Side-chain swaps in an antibody against Lactococcus HU

How does an antibody grip a helix whose greasy side chains sit right beside charged ones? It must cover the first without stranding the second away from water or a partner. That is the problem at this site on the DNA-binding protein HU from Lactococcus. Every structure and outcome here is predicted, and none is measured.

The target: MANKKDIVTEVAKKSHVTFKEAEVIVNNLLIEITETLIKGDAVKLTGFGKFEVRKRAERVGRNINTGETIKIKSTISPFFVPGTILNNAVKSGQKK

The starting antibody Fv: VH: QVQLVQSGAEVKKPGSSVKVSCKASGGSNDFYRIHWVRQAPGQGLEYLGYIFHLFLNPNYNEKFKGRVTITADKSTSTAYMELSSLRSEDTAVYYCARVSPGRGGRYDFYWGQGTMVTVSS VL: DVVMTQSPLSLPVTLGQPASISCRSSQSLIDRSGYNQFYWFQQRPGQSPRRLIYKASDRDSGVPDRFSGSGSGTDFTLKISRVEAEDVGVYYCMQDLRRRLTFGQGTKLEIK

Predicted structure:
């Protein structure tokens, strides 16, 4: 599994910059996406996908262990919605 | 509630360095910045730089680039500012400040108590 | 860097009278969401700064309603409707548009 360091290493190599230069840029990209989502705004990267915040309403569920009815509080969560190009590229690459 | 506690006052000679600590307690959010600001006696506020806790990536005021180093230790929730090649003009109170997301979509600011650094021969 | 210019730098005021402090930035402080990334801080003698106003006009928790902020873009004002003895100190405007903080020179408020 590739981690951030692995991605930054490849970005640096392919962009002909130092690891440190690439790391600063990648870190700032992730921070900007995060801060935009905190404000409630979406981040659309055309051709790739969209980061957005979704609110899931309060609902009723059951505790699997006890069978008791529980109230599941409303939640706010970040989501990534892949674009068509990314989805299709991944499907093509997985064909055997 | 977040509290920031800084290390104690220091007296230093010109040419030496100083490392001020800023320990955060309280708060549960790992998405925050620690800024460093100083104030010479009778003067206004002067910005040194910040560190982003999540990735430990610092950013510096160009005026101090090469002399200031900002770091942090996640395991102790402590940020550090080190200023080297001290001069008498570096005599000031050094503050840390934490900026983090708060309730209602606002950002919270918490200031440390300040650390007096005196540079004298 | 964004330059923040305060006026006046010295503000002697009679107890119970209003006070007004202006701050101008060298560029607009409105972010992509339409909010002003502009703050007012109070520093009482011997203390760390304390935030009074964020988003140019929103009072921080525990700040008396005699303090009000106004303005947008490049021109901002802090008003104290009736100055009290505890208001003595230095007031700073600050911007945080891109995480690199810059401050006004400070306005020293004194009781005359």
């Amino acid at each position: 599994m590739a981690n951030k360091k692995d991605i930054v290493t490849e970005v640096a190599k392919k962009s002909h910059v130092t690891f440190k230069e690439a790391e600063v840029i990648v870190n700032n990209l992730l921070i900007e996406i995060t801060e935009t989502l905190i404000k409630g705004d979406a981040v659309k990267l055309t051709g790739f996908g969209k980061f957005e915040v979704r609110k899931r309403a309060e609902r009723v569920g059951r505790n699997i262990n006890t069978g008791e009815t529980i109230k599941i509080k409303s939640t706010i969560s970040p989501f990534f919605v892949p674009g068509t190009i990314l989805n299709n590229a991944v499907k093509s690459g997985q064909k055997k | 509630q977040v509290q920031l506690v800084q290390s104690g006052a220091e007296v230093k000679k010109p040419g030496s360095s100083v490392k001020v600590s800023c320990k955060a307690s309280g708060g549960s959010n790992d998405f925050y910045r620690i800024h460093w600001v100083r104030q010479a006696p009778g003067q206004g506020l002067e910005y040194l730089g910040y560190i982003f806790h999540l990735f430990l990536n610092p950013n510096y005021n160009e005026k101090f680039k090469g002399r200031v180093t900002i770091t942090a230790d996640k395991s102790t929730s402590t940020a550090y500012m080190e200023l080297s090649s001290l001069r008498s003009e570096d005599t000031a109170v050094y503050y840390c400040a934490r900026v983090s997301p708060g309730r209602g979509g606002r950002y919270d600011f918490y200031w440390g108590q300040g650390t007096m650094v005196t540079v004298s021969s | 860097d964004v330059v923040m210019t305060q006026s006046p730098l010295s503000l002697p005021v009679t107890l119970g009278q209003p006070a007004s402090i202006s701050c101008r930035s060298s560029q607009s402080l409105i972010d992509r969401s339409g909010y002003n990334q502009f703050y007012w801080f109070q520093q009482r003698p011997g203390q760390s700064p304390r935030r009074l106003i964020y988003k140019a006009s929103d009072r921080d928790s525990g700040v008396p309603d005699r303090f009000s902020g106004s303005g947008s873009g490049t021109d901002f004002t802090l008003k104290i409707s009736r100055v009290e003895a505890e208001d003595v100190g230095v007031y700073y405007c600050m911007q945080d548009l891109r995480r690199r903080l810059t401050f006004g020179q400070g306005t020293k408020l004194e009781i005359k």

Binder residues are marked HC or LC for heavy or light chain, numbered sequentially along each; unmarked residues are the target's. At the start, HC Phe31, HC Phe52, HC Phe55 and HC Pro101 cover the helix around Ile31 and Ile38, while the light chain supplies polar contacts.

What does HC Arg33 to Trp, in CDR-H1, do to the complex? It is predicted to strengthen it. The arginine has no steady partner, whereas the broad indole lies against Ile31 and Glu35, probably a better cover for this surface. HC Tyr107 also gains a hydrogen bond to Glu35. We keep the swap.

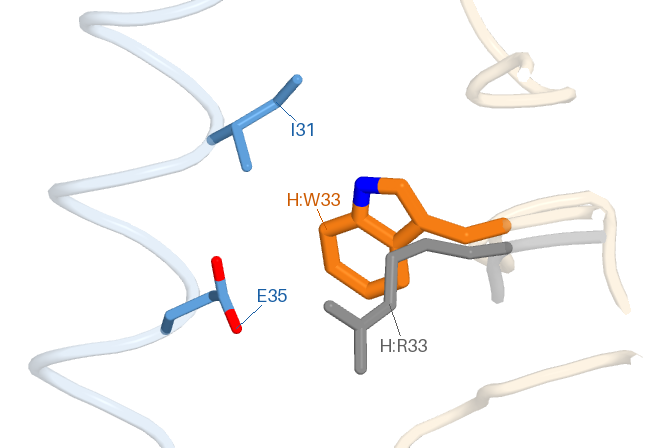
HC Arg33 to Trp beside Ile31 and Glu35, with the old side chain gray, the new one orange and target residues blue. Dashes in these pictures mark polar contacts in a single prediction; some don't hold up in repeat predictions, and the text doesn't count them.

How should LC Arg99 to Ser, in CDR-L3, compare with the best design so far? Binding is expected to suffer. Arginine forms a salt bridge with Glu35, which the short, neutral serine hardly reaches. The arginine stays.

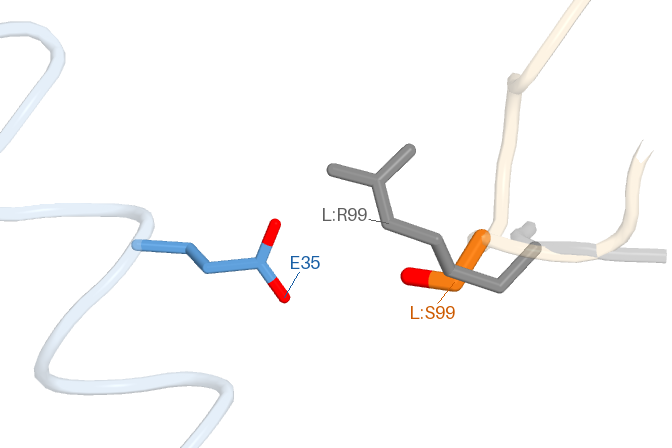
LC Arg99 to Ser, with target Glu35.

Is HC Arg103 to Tyr, in CDR-H3, likely to harm binding? No, it is predicted to be neutral. Neither side chain holds a contact with the target, and the swap is not kept.

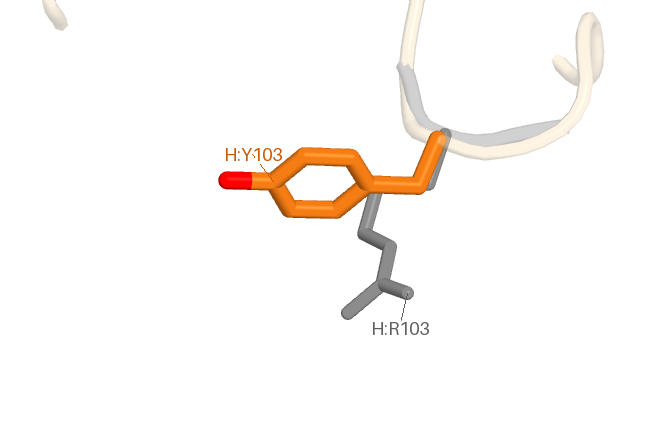
HC Arg103 to Tyr, with no target residue near enough to draw.

And HC Arg103 to Tyr together with LC Gln37 to Arg: gain, loss or wash? A predicted gain. The tyrosine now rests on Gly40, HC Phe31 adds packing on Ile31 and Glu35, and HC Asn57 hydrogen-bonds to Asn27. The new arginine in CDR-L1 sits near the like charge of Lys39, hardly an obvious benefit. Since the tyrosine alone is neutral, the arginine or the pairing presumably matters, perhaps by shifting the fit. Both swaps carry forward.

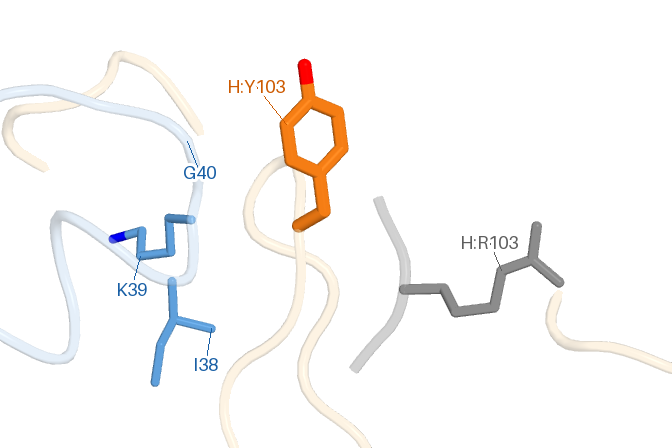
HC Arg103 to Tyr near Ile38, Lys39 and Gly40, with the old binder laid onto the new pose.

Could HC Gly104 to Gln, LC Arg32 to His and LC Ser33 to Lys weaken the interaction? Yes, the prediction is that they do. HC Gln104 keeps the backbone hydrogen bond to Lys39, and the lysine trades a hydrogen bond with Asp41 for a salt bridge. Histidine, however, loses the arginine's salt bridge to Glu32 and hydrogen bond to Thr36. That may contribute, though no swap is isolated. None is kept.

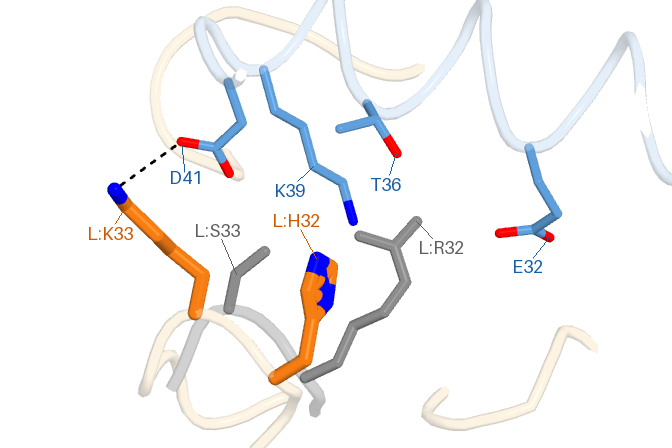
LC Ser33 to Lys and LC Arg32 to His, with Glu32, Thr36, Lys39 and Asp41.

With HC Trp33 to Thr and LC Arg37 to Glu, is binding tightened or loosened? Greatly loosened, as modelled. Glutamate makes an appealing salt bridge with Lys39, but threonine loses the packing on Ile31. The hydrogen bonds from HC Gly104 to Lys39 and HC Tyr107 to Glu35 also vanish. Matching a charge apparently cannot repay all that, and we drop the pair.

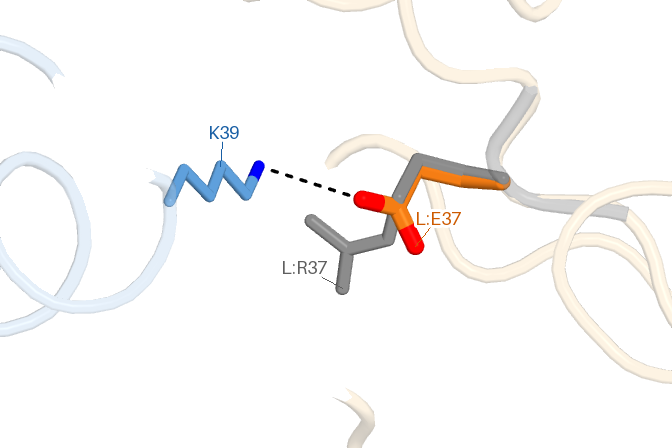
LC Arg37 to Glu near Lys39, with the old binder laid onto the new pose.

What do HC Phe31 to Met, LC Arg32 to Asp and LC Arg99 to Gly do to the complex? They are predicted to weaken it. Phenylalanine spans Ile31, Thr34, Glu35 and Ile38, while methionine retains only Thr34 and Ile38. Aspartate puts a negative charge beside Glu32 where there was a salt bridge, and glycine gives up the bridge to Glu35, although LC Arg37 picks one up. Any of these could contribute, and all are discarded.

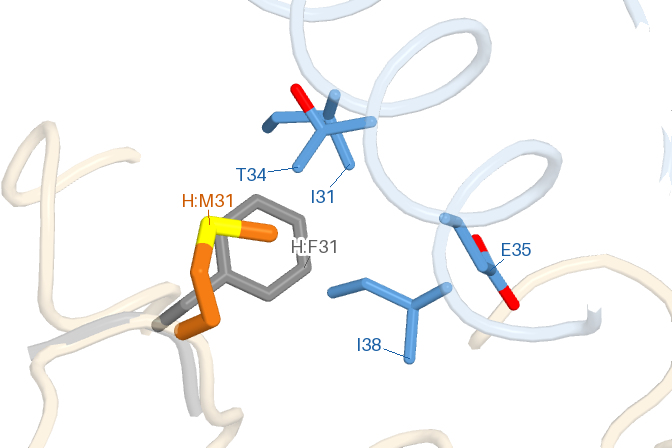
HC Phe31 to Met, with Ile31, Thr34, Glu35 and Ile38.

What should we expect from HC Arg106 to Gly, in CDR-H3? Weaker predicted binding. Neither residue has a steady target contact, so direct contacts cannot explain it. Glycine may loosen the loop, since HC Pro101 slips off Glu35 and HC Tyr103 off Gly40. We retain arginine.

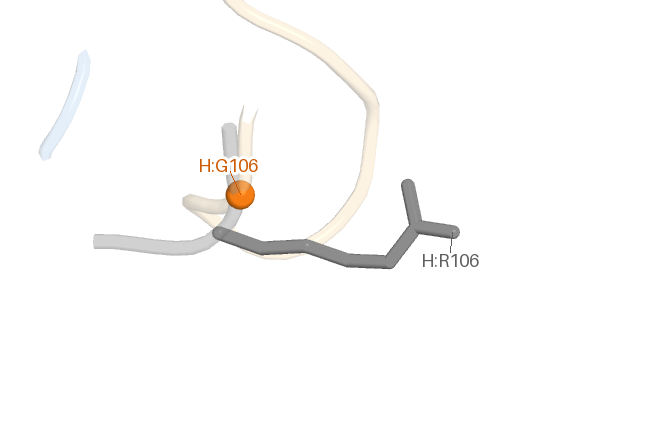
HC Arg106 to Gly, with no target residue near enough to draw.

Are HC Phe31 to Tyr, HC Phe52 to Tyr and HC Pro101 to Asp likely to be harmful? Yes, severely so in the prediction. HC Tyr31 loses Ile31 and Glu35, while HC Tyr52 keeps Ile31 and adds a hydrogen bond to Glu35. Aspartate replaces proline's packing on Glu35 and Ile38 with a like charge beside Glu35, plausibly a costly exchange. The variant is set aside.

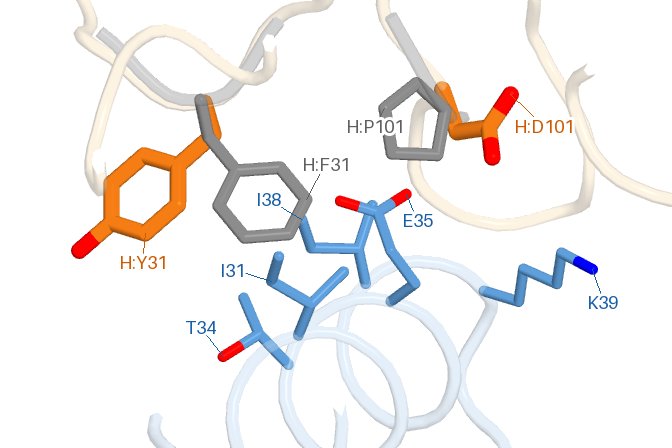
HC Phe31 to Tyr and HC Pro101 to Asp, with Ile31, Thr34, Glu35, Ile38 and Lys39.

Now HC Phe31 to Leu alone: gain, loss or wash? A large predicted loss. Leucine is hydrophobic too, yet it only grazes Thr34, where the ring stretches from Ile31 to Ile38. Size and shape seem to matter beyond greasiness, and phenylalanine stays.

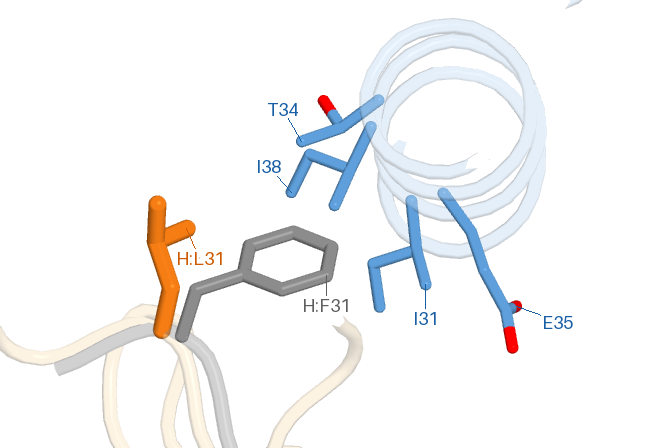
HC Phe31 to Leu, with Ile31, Thr34, Glu35 and Ile38.

Could HC Gly102 to Phe weaken the interaction? Probably not, as computed binding stays similar. Both residues merely brush Ile38 and Lys39, so the added ring seems to find little to hold. It is not carried forward.

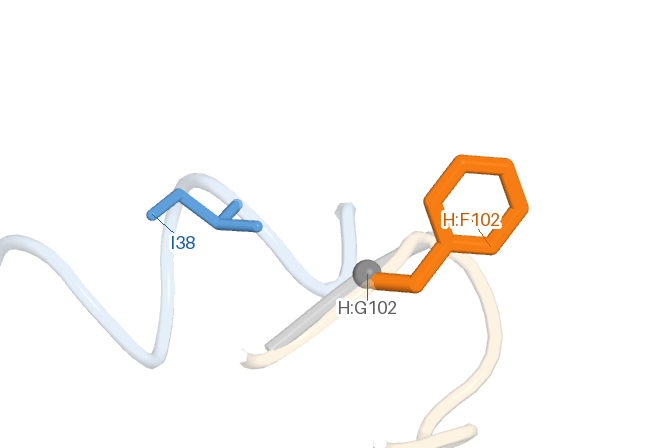
HC Gly102 to Phe, with target Ile38.

With LC Arg99 to Ser, now made on the best design so far, is binding tightened or loosened? Seemingly neither, in the model. Its salt bridge to Glu35 disappears again, but this time LC Arg37 is present and forms one instead. That backup may explain why the same swap costs more in the earlier setting. We leave LC Arg99 in place.

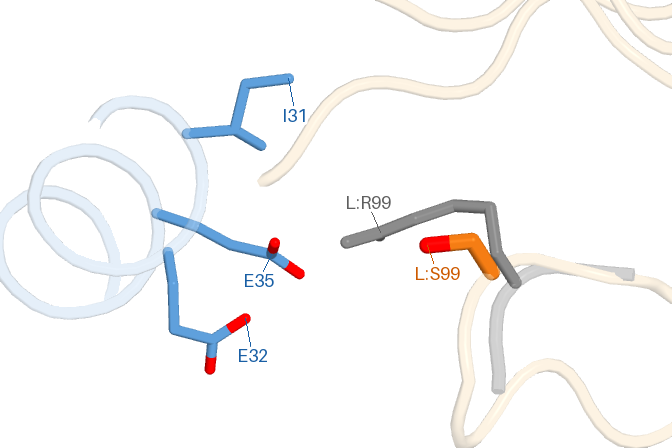
LC Arg99 to Ser, with Ile31, Glu32 and Glu35.

What does HC Pro101 to Asn do to the complex? It is predicted to weaken it sharply. Asparagine still meets Ile38 and even hydrogen-bonds to Glu35, but HC Gly104 loses its backbone bond to Lys39, and HC Tyr107 its packing on Glu35. Proline's rigid ring probably holds CDR-H3 in shape, and we keep it.

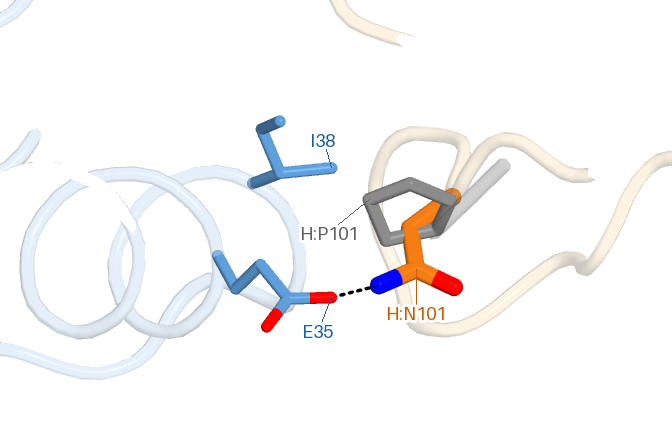
HC Pro101 to Asn, with Glu35 and Ile38.

How should HC Phe31 to Leu with HC Phe55 to Leu compare with the best design so far? Predicted binding is far worse. HC Phe55, in CDR-H2, ordinarily covers Asn27, Leu30 and Ile31, but this variant cannot be placed reliably, so its contacts are unknown. HC Leu31 is very damaging alone, which leaves us unable to judge HC Leu55. Neither is kept.

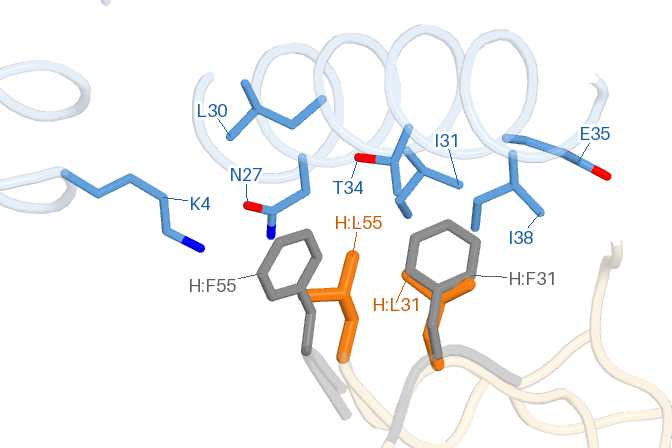
HC Phe55 to Leu and HC Phe31 to Leu, with target residues including Asn27, Leu30, Ile31 and Ile38.

Are HC Phe55 to Tyr, LC Arg32 to Ser and LC Leu101 to Phe likely to do harm? No, they are predicted to help. Tyrosine keeps Asn27 and Ile31 but leaves Leu30. Serine gives up Glu32 and Thr36 and only skims Asp41, while neither residue at LC position 101 has a steady contact. The gains lie nearby: LC Ser33 hydrogen-bonds to Lys39 and presses against Asp41, and LC Tyr35 leans on Lys39. Perhaps CDR-L1 settles more closely, though no single swap can claim the credit. All three carry forward.

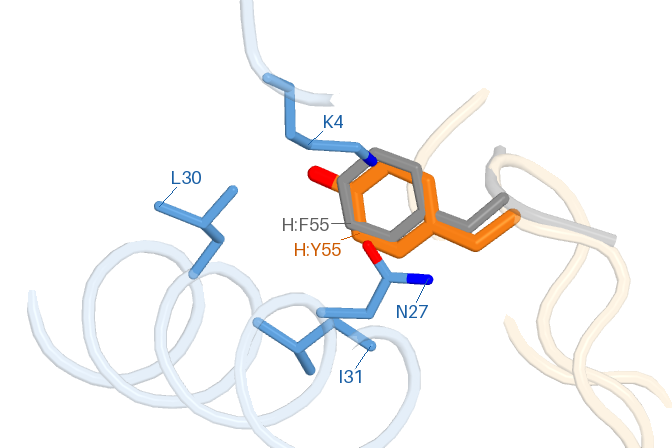
HC Phe55 to Tyr, with Lys4, Asn27, Leu30 and Ile31.

Could HC Phe52 to His, HC Tyr55 to Phe and HC Gly104 to Arg weaken the interaction? That is unlikely; binding is expected to stay similar. Histidine still covers Ile31, phenylalanine regains Leu30, and arginine preserves the backbone bond to Lys39. The contacts largely persist, and we do not adopt the variant.

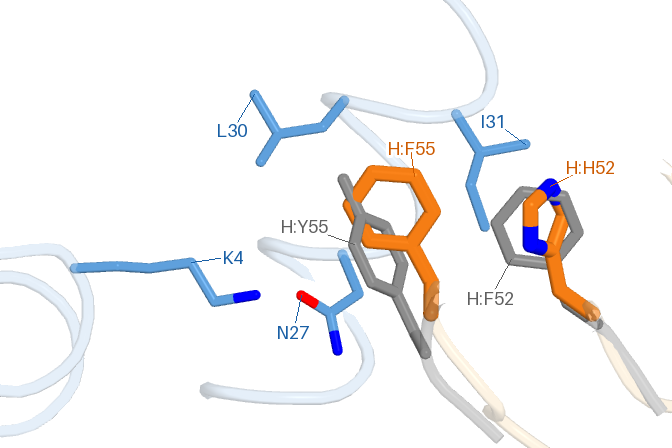
HC Tyr55 to Phe and HC Phe52 to His, with Lys4, Asn27, Leu30 and Ile31.

The best design overall therefore carries HC Trp33, HC Tyr55, HC Tyr103, LC Ser32, LC Arg37 and LC Phe101. Its predicted binding is far better than the start's, and its interface is modelled with confidence.

Its sequence: VH: QVQLVQSGAEVKKPGSSVKVSCKASGGSNDFYWIHWVRQAPGQGLEYLGYIFHLYLNPNYNEKFKGRVTITADKSTSTAYMELSSLRSEDTAVYYCARVSPGYGGRYDFYWGQGTMVTVSS VL: DVVMTQSPLSLPVTLGQPASISCRSSQSLIDSSGYNRFYWFQQRPGQSPRRLIYKASDRDSGVPDRFSGSGSGTDFTLKISRVEAEDVGVYYCMQDLRRRFTFGQGTKLEIK

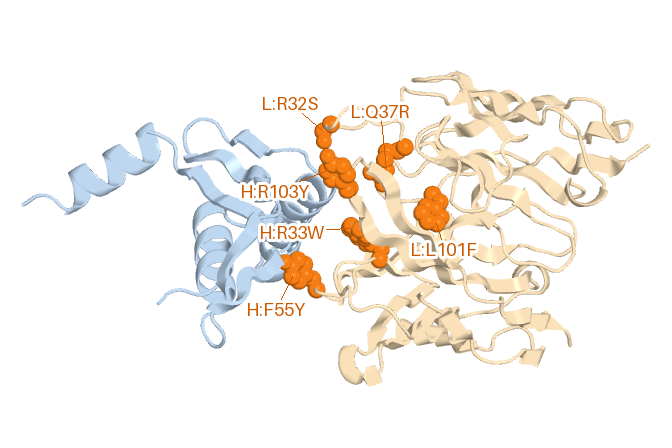
The whole final complex, with the target pale blue, the binder pale orange and side chains that differ from the start as orange spheres.

So what does this target want? The predictions favor aromatic cover around Ile31: phenylalanine at HC 31, tryptophan at HC 33, and rings at HC 52 and HC 55, where the exact choice seems freer. They favor a CDR-H3 that retains HC Pro101 against Ile38 and HC Arg106 in support, with the HC 104 backbone bonded to Lys39 and HC Tyr107 to Glu35. From the light chain, they favor an arginine reaching Glu35, with LC Asp31, LC Ser33 and LC Tyr35 gathered around Lys39 and Asp41. They argue against leucine at HC 31 and polar replacements for HC Pro101, and against buying a new salt bridge or hydrogen bond at the price of packing or loop shape.